Side-chain substitutions in an antibody Fv directed at a tail assembly protein

The target was a tail assembly protein, or possibly one domain of it: MIITTKDLQPVSYCARGARRWFAEHGLDWSKFVFEGLPEEDILATGDPMAIKLVEEARRRAAEEDK

The starting binder was an antibody Fv: VH: DVKLVESGGGLVKLGGSLKLSCAASGFTFNEYDMSWVRQTPEKRLELVATIAGGGSYIYHPDTMKGRFTISRDNAKNTLYLQMSSLKSEDTALYYCARLIIDSEDDEDYWGQGTTLTVSS VL: DVVMTQTPLSLPVSLGDPASISCRSSQSVLNYFGDNALHWYLQKPGQSPKLLIYKASNRASGVPDKFSGSGSGTDFTLKISRVEAEDQGVYFCSQTRYSPITFGGGTKLEIK

In silico complex, binder last:
């Protein structure tokens, strides 16, 4: 599943905090802003916020399929 | 003060190659995306390519695919554009720029540009 | 690619009169953070482009308050309340919502 900037707001990330978090974990912020990133890349950070982000994105995607 | 200085432009024959450089100063270079933007003789602005601060992510219009390679040397604070197989439509003023990209950006910077002329 | 359409292409104005320039994008440039990723530049003769307005309505540092930007989504307007000689040049809009970044065709503002 591709995680995009759409998925940041439900987990209370602001752009400033998320940009820094991406940089700290070796994730490319510009690629995320324009294309999104696979959930596998985000989960590979091992960070609890990555898990929270991906879980909320999965929940949202399941709701949209209804 | 942020300063961007392009160099390497000149007169090149059809099918030739040229490498542009941009010396950057006044900011932490490796933290910012850097772009080449060209201005045609008709004064239209076109993105040539952008490279992310770490150098691992590059994007460009489909029309720029295959002939131009953007790169950066963060140790030298320098942005590059390798151009090959040059065509007459590549005649333009080439700007080095640090463009506004995301919600935290409130400034951008452009160099003075370096001219490429492609002749037959 | 997102197409940015500016009108008019040429804008002659009398000294001291207001001016208005339109920019339309082929798709919404509103991003997920609630910002319209639409920016305005002025390129004075012989100079590089300079940022005038960012995110549709914010004046860049040092830009006089006679310049104002408005609009959202796909339709944007730059207004100049009183045109002076130093305001002459080419005005560009650009969008940064989608890759690749794209620019409008430009509007040349001249004192008639």
């Amino acid at each position: 599943m591709i995680i995009t900037t759409k998925d940041l707001q439900p987990v209370s990330y602001c752009a400033r905090g998320a940009r820094r978090w991406f940089a700290e974990h070796g994730l490319d912020w510009s690629k995320f802003v324009f294309e999104g990133l696979p959930e596998e890349d985000i989960l590979a950070t091992g960070d609890p916020m990555a898990i929270k982000l991906v879980e909320e994105a999965r929940r949202r995607a399941a709701e949209e399929d209804k | 003060d942020v300063k961007l200085v392009e160099s390497g432009g000149g007169l090149v024959k059809l099918g030739g190659s040229l490498k542009l450089s941009c010396a950057a100063s006044g900011f932490t270079f490796n933290e910012y995306d850097m772009s080449w933007v060209r201005q045609t003789p008709e004064k239209r602005l076109e993105l040539v390519a952008t490279i992310a601060g770490g150098g691992s992510y590059i994007y460009h219009p489909d029309t720029m695919k295959g002939r131009f390679t953007i790169s950066r040397d963060n140790a030298k604070n320098t942005l590059y554009l390798q151009m090959s197989s040059l065509k007459s439509e590549d005649t333009a003023l080439y700007y080095c720029a640090r463009l506004i990209i995301d919600s935290e950006d409130d400034e951008d910077y452009w160099g003075q540009g370096t001219t490429l002329t492609v002749s037959s | 690619d997102v197409v940015m359409t500016q009108t008019p292409l040429s804008l002659p104005v009398s000294l001291g009169d207001p001016a208005s320039i339109s920019c339309r994008s082929s798709q919404s440039v509103l991003n997920y953070f609630g910002d319209n990723a639409l920016h305005w530049y002025l390129q004075k003769p012989g100079q590089s482009p300079k940022l005038l307005i960012y995110k549709a309505s914010n004046r860049a540092s040092g830009v006089p308050d006679k310049f104002s930007g408005s609009g959202s989504g796909t339709d944007f307007t730059l207004k100049i309340s009183r045109v002076e000689a130093e305001d002459q040049g080419v005005y560009f809009c650009s969008q940064t919502r989608y890759s690749p970044i794209t620019f409008g065709g430009g509007t040349k503002l001249e004192i008639k």

The site was largely helical and combined basic residues (K6, R16, R19, R20, K31), acidic residues (D28, E35) and hydrophobic ones (W29, V33, F34). Below, binder residues carry the prefix HC or LC, for heavy or light chain, while target residues carry none; numbering is sequential along each chain. All structures and binding effects were model predictions, and experiments might show otherwise. Each design was compared with the best so far, termed the reference. The first reference was the starting Fv, which could not be placed reliably on the target.

1. With HC A52S, the reference was predicted to be far outperformed as a binder. The Fv now adopted a defined pose, in which this CDR-H2 serine hydrogen-bonded to D28. Its hydroxyl probably gave the carboxylate a partner that alanine could not provide. This design became the reference.

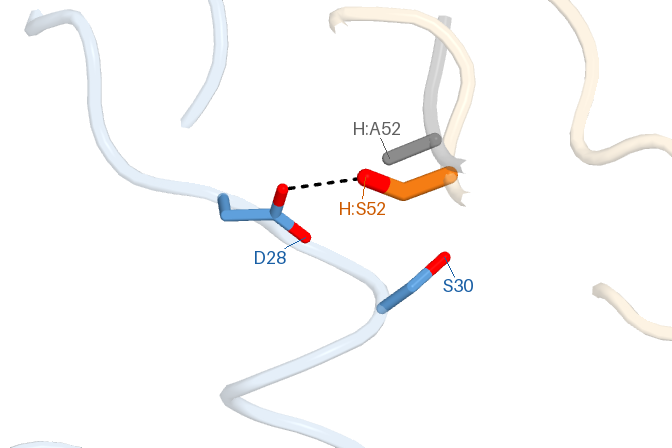
HC A52S, with the old side chain in gray, the new one in orange and target residues D28 and S30 in blue. Here and below, any dashes link polar atoms that lie close in one sampled model; only those that persist from model to model count as bonds in the text.

2. When HC S52K and HC D102A were applied, predicted binding fell sharply. No reliable pose remained. The substitutions removed both the hydroxyl bonded to D28 and a CDR-H3 carboxylate that had formed a salt bridge with R19 and a hydrogen bond with W29. Either loss could have been responsible.

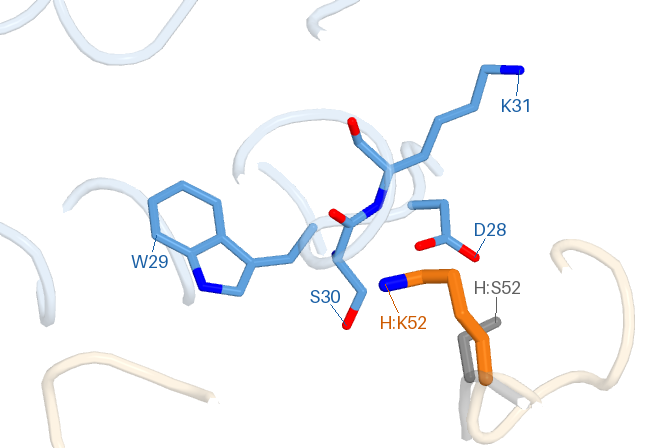
HC S52K laid onto the reference pose, near D28, W29, S30 and K31.

3. Applied to the reference, HC G54L favored binding in the model. Glycine had made no lasting contact, whereas leucine rested against D28, presumably extending the surface covered by CDR-H2. The substitution was carried forward.

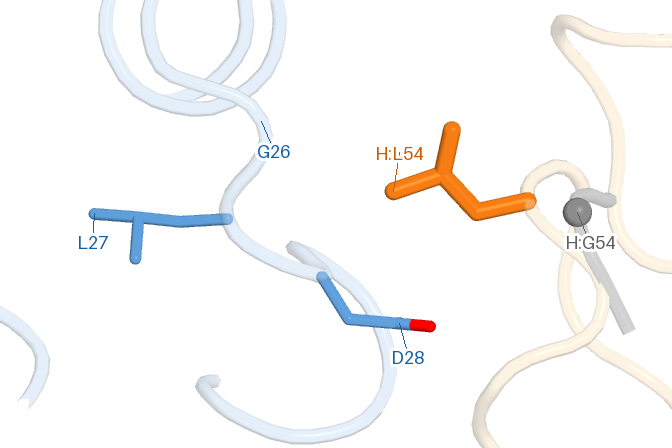
HC G54L beside G26, L27 and D28.

4. Against the reversion HC S52A, the reference was predicted to be much the better binder. Without the hydroxyl directed at D28, the placement of the Fv again became uncertain. HC L54 apparently could not compensate for that hydrogen bond.

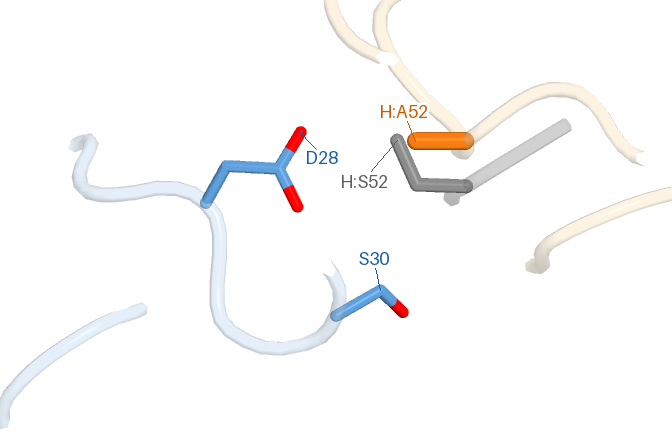
HC S52A beside D28 and S30.

5. With HC D33G and LC F33Y, computed binding dropped steeply. In the reference, the CDR-H1 aspartate had hydrogen-bonded to S30, and the CDR-L1 phenylalanine had lain against T5, L8, A15 and W29. The variant had no dependable pose, and the cost of removing the carboxylate could not be separated from that of adding a hydroxyl to the ring.

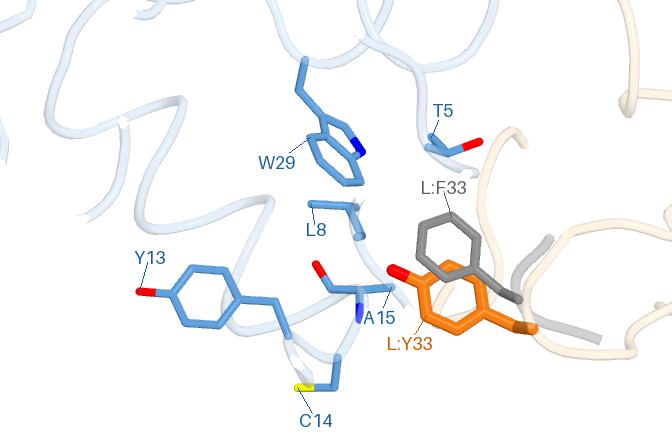
LC F33Y laid onto the reference pose, near T5, L8, A15 and W29.

6. Together, HC E31H and HC D102E strongly disfavored predicted binding. HC E31 had bonded to R19 through a backbone interaction, while HC D102 had engaged R19 and W29. The longer glutamate may have misplaced an otherwise conserved charge, but no convincing complex emerged, and the histidine could equally have contributed.

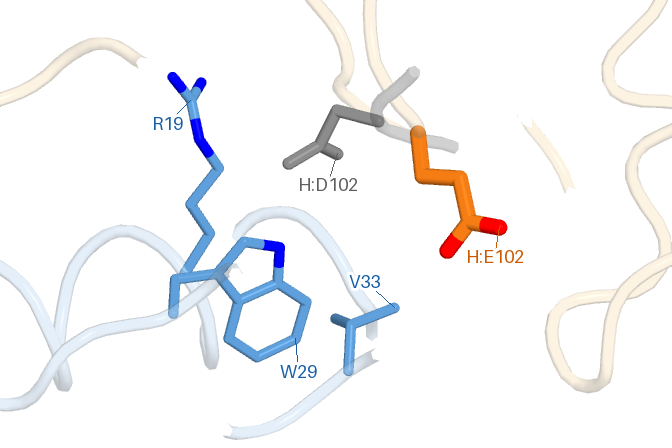
HC D102E with R19, W29 and V33.

7. The reference was expected to bind far better than a design bearing HC Y57M and HC D102N. The CDR-H2 tyrosine had covered S30, K31, F34 and E35 and hydrogen-bonded to E35. Methionine lacked its ring and hydroxyl, and asparagine lacked the charge for a salt bridge with R19. Either change might explain why no settled pose was found.

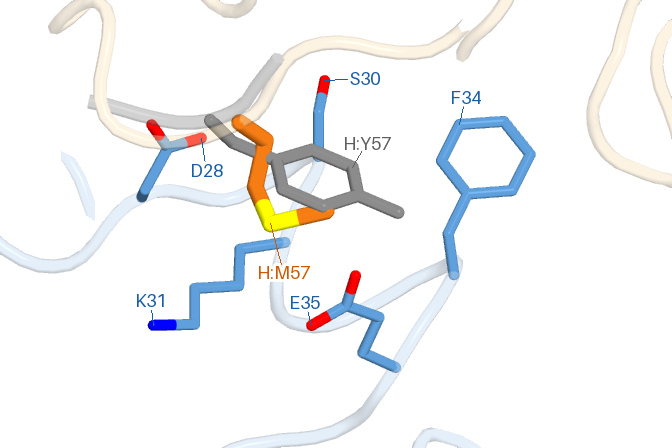
HC Y57M with S30, K31, F34 and E35.

8. When HC D33E and LC F33A were introduced, predicted binding rose. HC E33 formed a salt bridge with R19 and lay against S30, to which the shorter aspartate had hydrogen-bonded. LC A33 gave up the packing of the phenylalanine and only grazed T5 and K6. The pose shifted: HC E31 settled against R19 and R20, and HC Y32 against R19, while HC Y57 lost its packing with S30 and F34 and its hydrogen bond to E35. Closer engagement of R19 plausibly outweighed these losses, although neither substitution was tested alone. Both were carried forward.

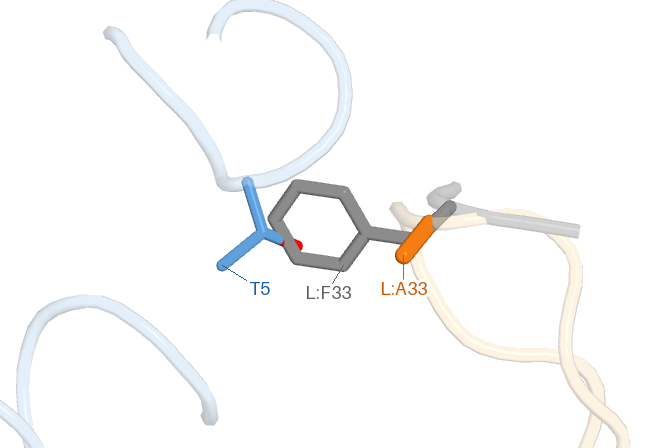
LC F33A near T5, with the earlier binder laid onto the new pose.

9. In combination, HC I101Y and LC S99M heavily disfavored modelled binding. The isoleucine had fitted against S30, V33 and F34, and the CDR-L3 serine against F34. Both replacements were bulkier, so crowding at this patch may explain why the variant could not be positioned with confidence.

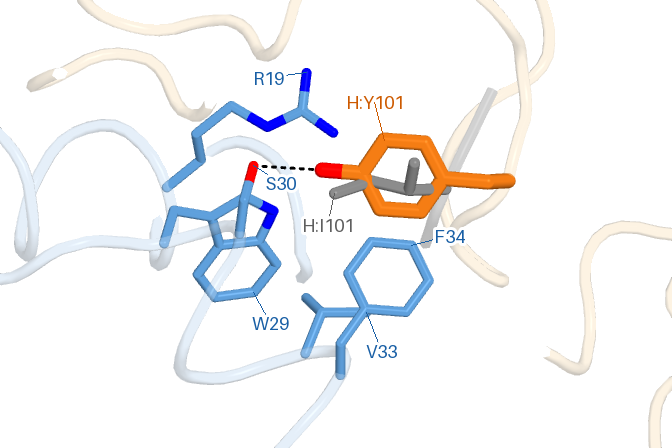
HC I101Y with R19, W29, S30, V33 and F34.

10. LC Y32K left the reference as by far the better predicted binder. Tyrosine had contacted T4 and E35; lysine instead lay against K6, a residue of like charge. LC R97 also lost its hydrogen bond to the F34 backbone, suggesting that the ring had helped to seat the light chain.

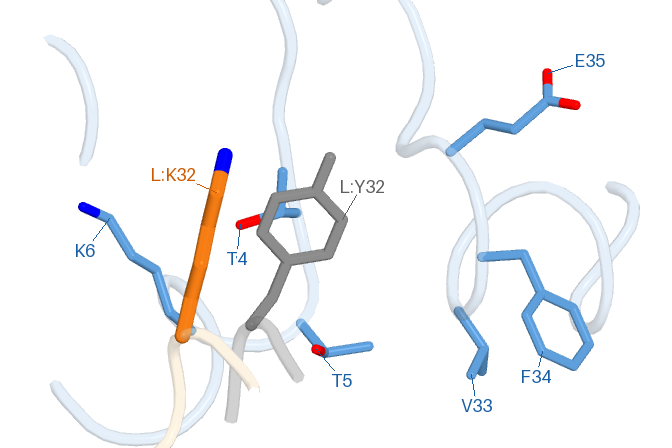
LC Y32K with T4, K6, F34 and E35.

11. With HC S56E, predicted binding declined greatly. The serine had hydrogen-bonded to D28, and the variant yielded no trustworthy pose. Exchanging a small hydrogen-bond donor for a carboxylate probably turned an attraction to D28 into repulsion.

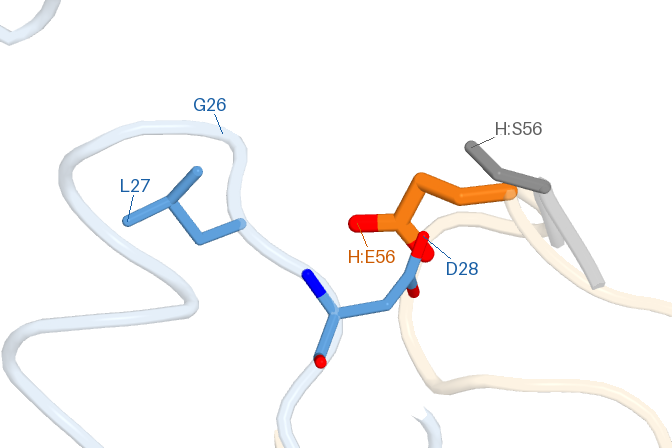
HC S56E laid onto the reference pose, near G26, L27 and D28.

12. HC D105Y was binding-neutral in the model. A salt bridge with R19 gave way to packing of the tyrosine against R16, and HC I101 lost contact with F34. The new packing may have offset these losses, particularly as R19 had other acidic partners. The reference was retained.

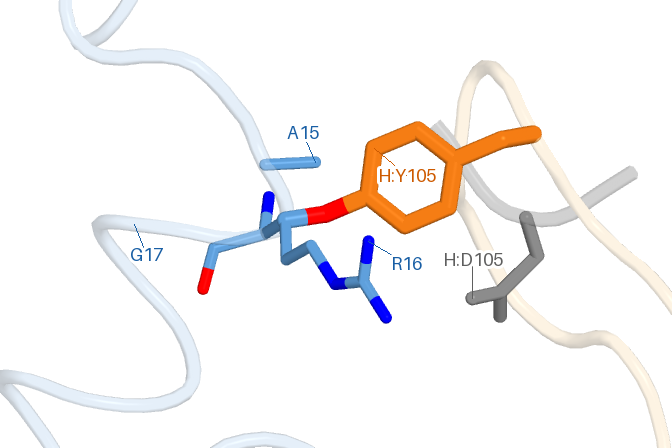
HC D105Y near A15, R16 and G17, with the earlier binder laid onto the new pose.

13. With LC Y98H, the reference was roughly matched in predicted binding. Both rings merely brushed F34, consistent with a peripheral position that contributed little. The substitution was not kept.

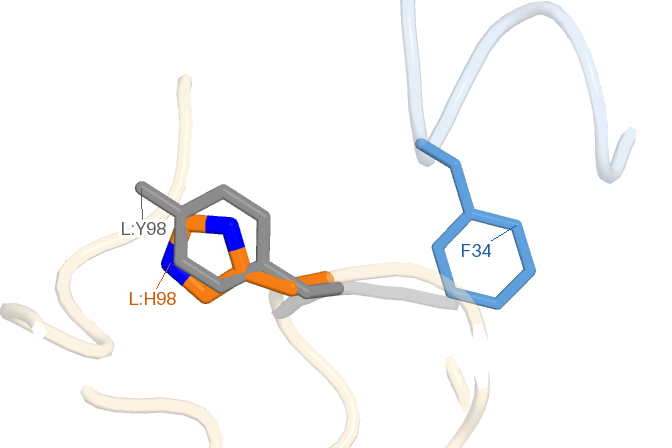
LC Y98H beside F34.

14. When HC Y57E was applied, computed binding fell steeply. The tyrosine had rested on D28 and K31, and without it the pose was unresolved. As in the design containing methionine here, loss of aromatic packing was a plausible cause, perhaps compounded by a negative charge near D28.

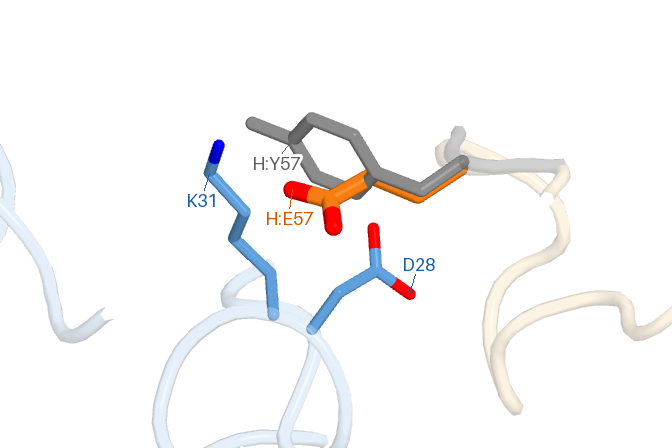
HC Y57E laid onto the reference pose, near D28 and K31.

15. Applied to the reference, LC I101M strongly disfavored predicted binding. The CDR-L3 isoleucine had pressed against F34, whereas methionine made no persistent target contact, and HC I101 also lost its hold on F34. A branched side chain seemed to support this hydrophobic cluster better than a flexible, linear one.

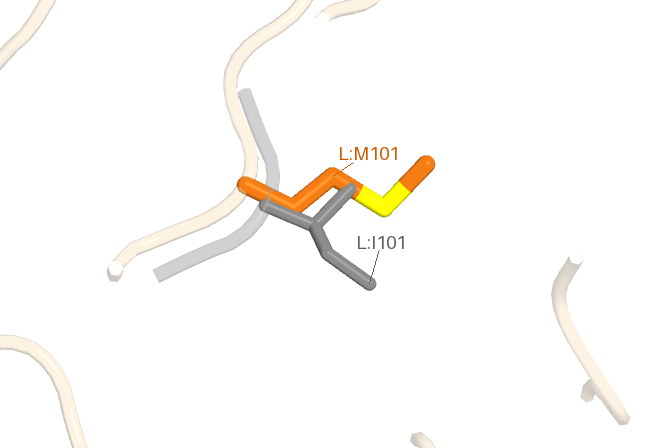
LC I101M, with the earlier binder laid onto the new pose.

The best design overall was design 8, which carried HC D33E, HC A52S, HC G54L and LC F33A. It was predicted to bind far better than the starting Fv, although its interface was modelled with only moderate confidence.

Its sequence was: VH: DVKLVESGGGLVKLGGSLKLSCAASGFTFNEYEMSWVRQTPEKRLELVATISGLGSYIYHPDTMKGRFTISRDNAKNTLYLQMSSLKSEDTALYYCARLIIDSEDDEDYWGQGTTLTVSS VL: DVVMTQTPLSLPVSLGDPASISCRSSQSVLNYAGDNALHWYLQKPGQSPKLLIYKASNRASGVPDKFSGSGSGTDFTLKISRVEAEDQGVYFCSQTRYSPITFGGGTKLEIK

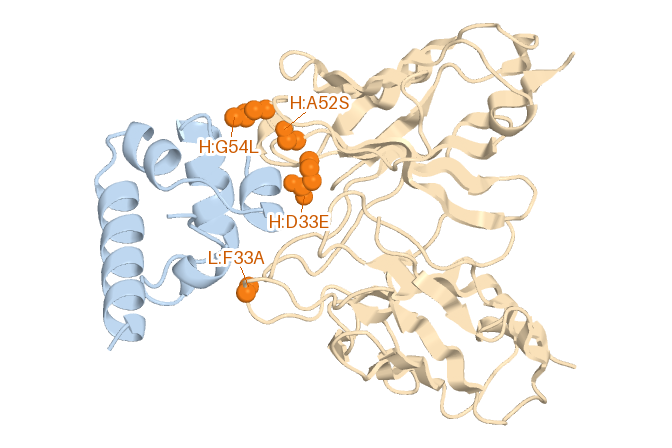
The final complex, with the target in pale blue, the binder in pale orange and side chains that differ from the start as orange spheres.

Taken together, the predictions favored a binder that engaged three regions of the target. Around D28, they favored small hydroxyl donors at HC 52 and HC 56, supported by leucine at HC 54 and an aromatic ring at HC 57. Around R19, they favored carboxylates, namely glutamate at HC 33 (alongside alanine at LC 33) and aspartate at HC 102, although this evidence came only from paired substitutions. Around F34 and E35, they favored isoleucine at LC 101 and tyrosine at LC 32, and less certainly isoleucine at HC 101 and a small residue at LC 99. HC 105 and LC 98 each tolerated the replacement tried. The changes to avoid were removing the donors to D28, placing acids beside it, replacing the LC 32 ring with a positive charge near K6, and lengthening the side chains fitted against F34.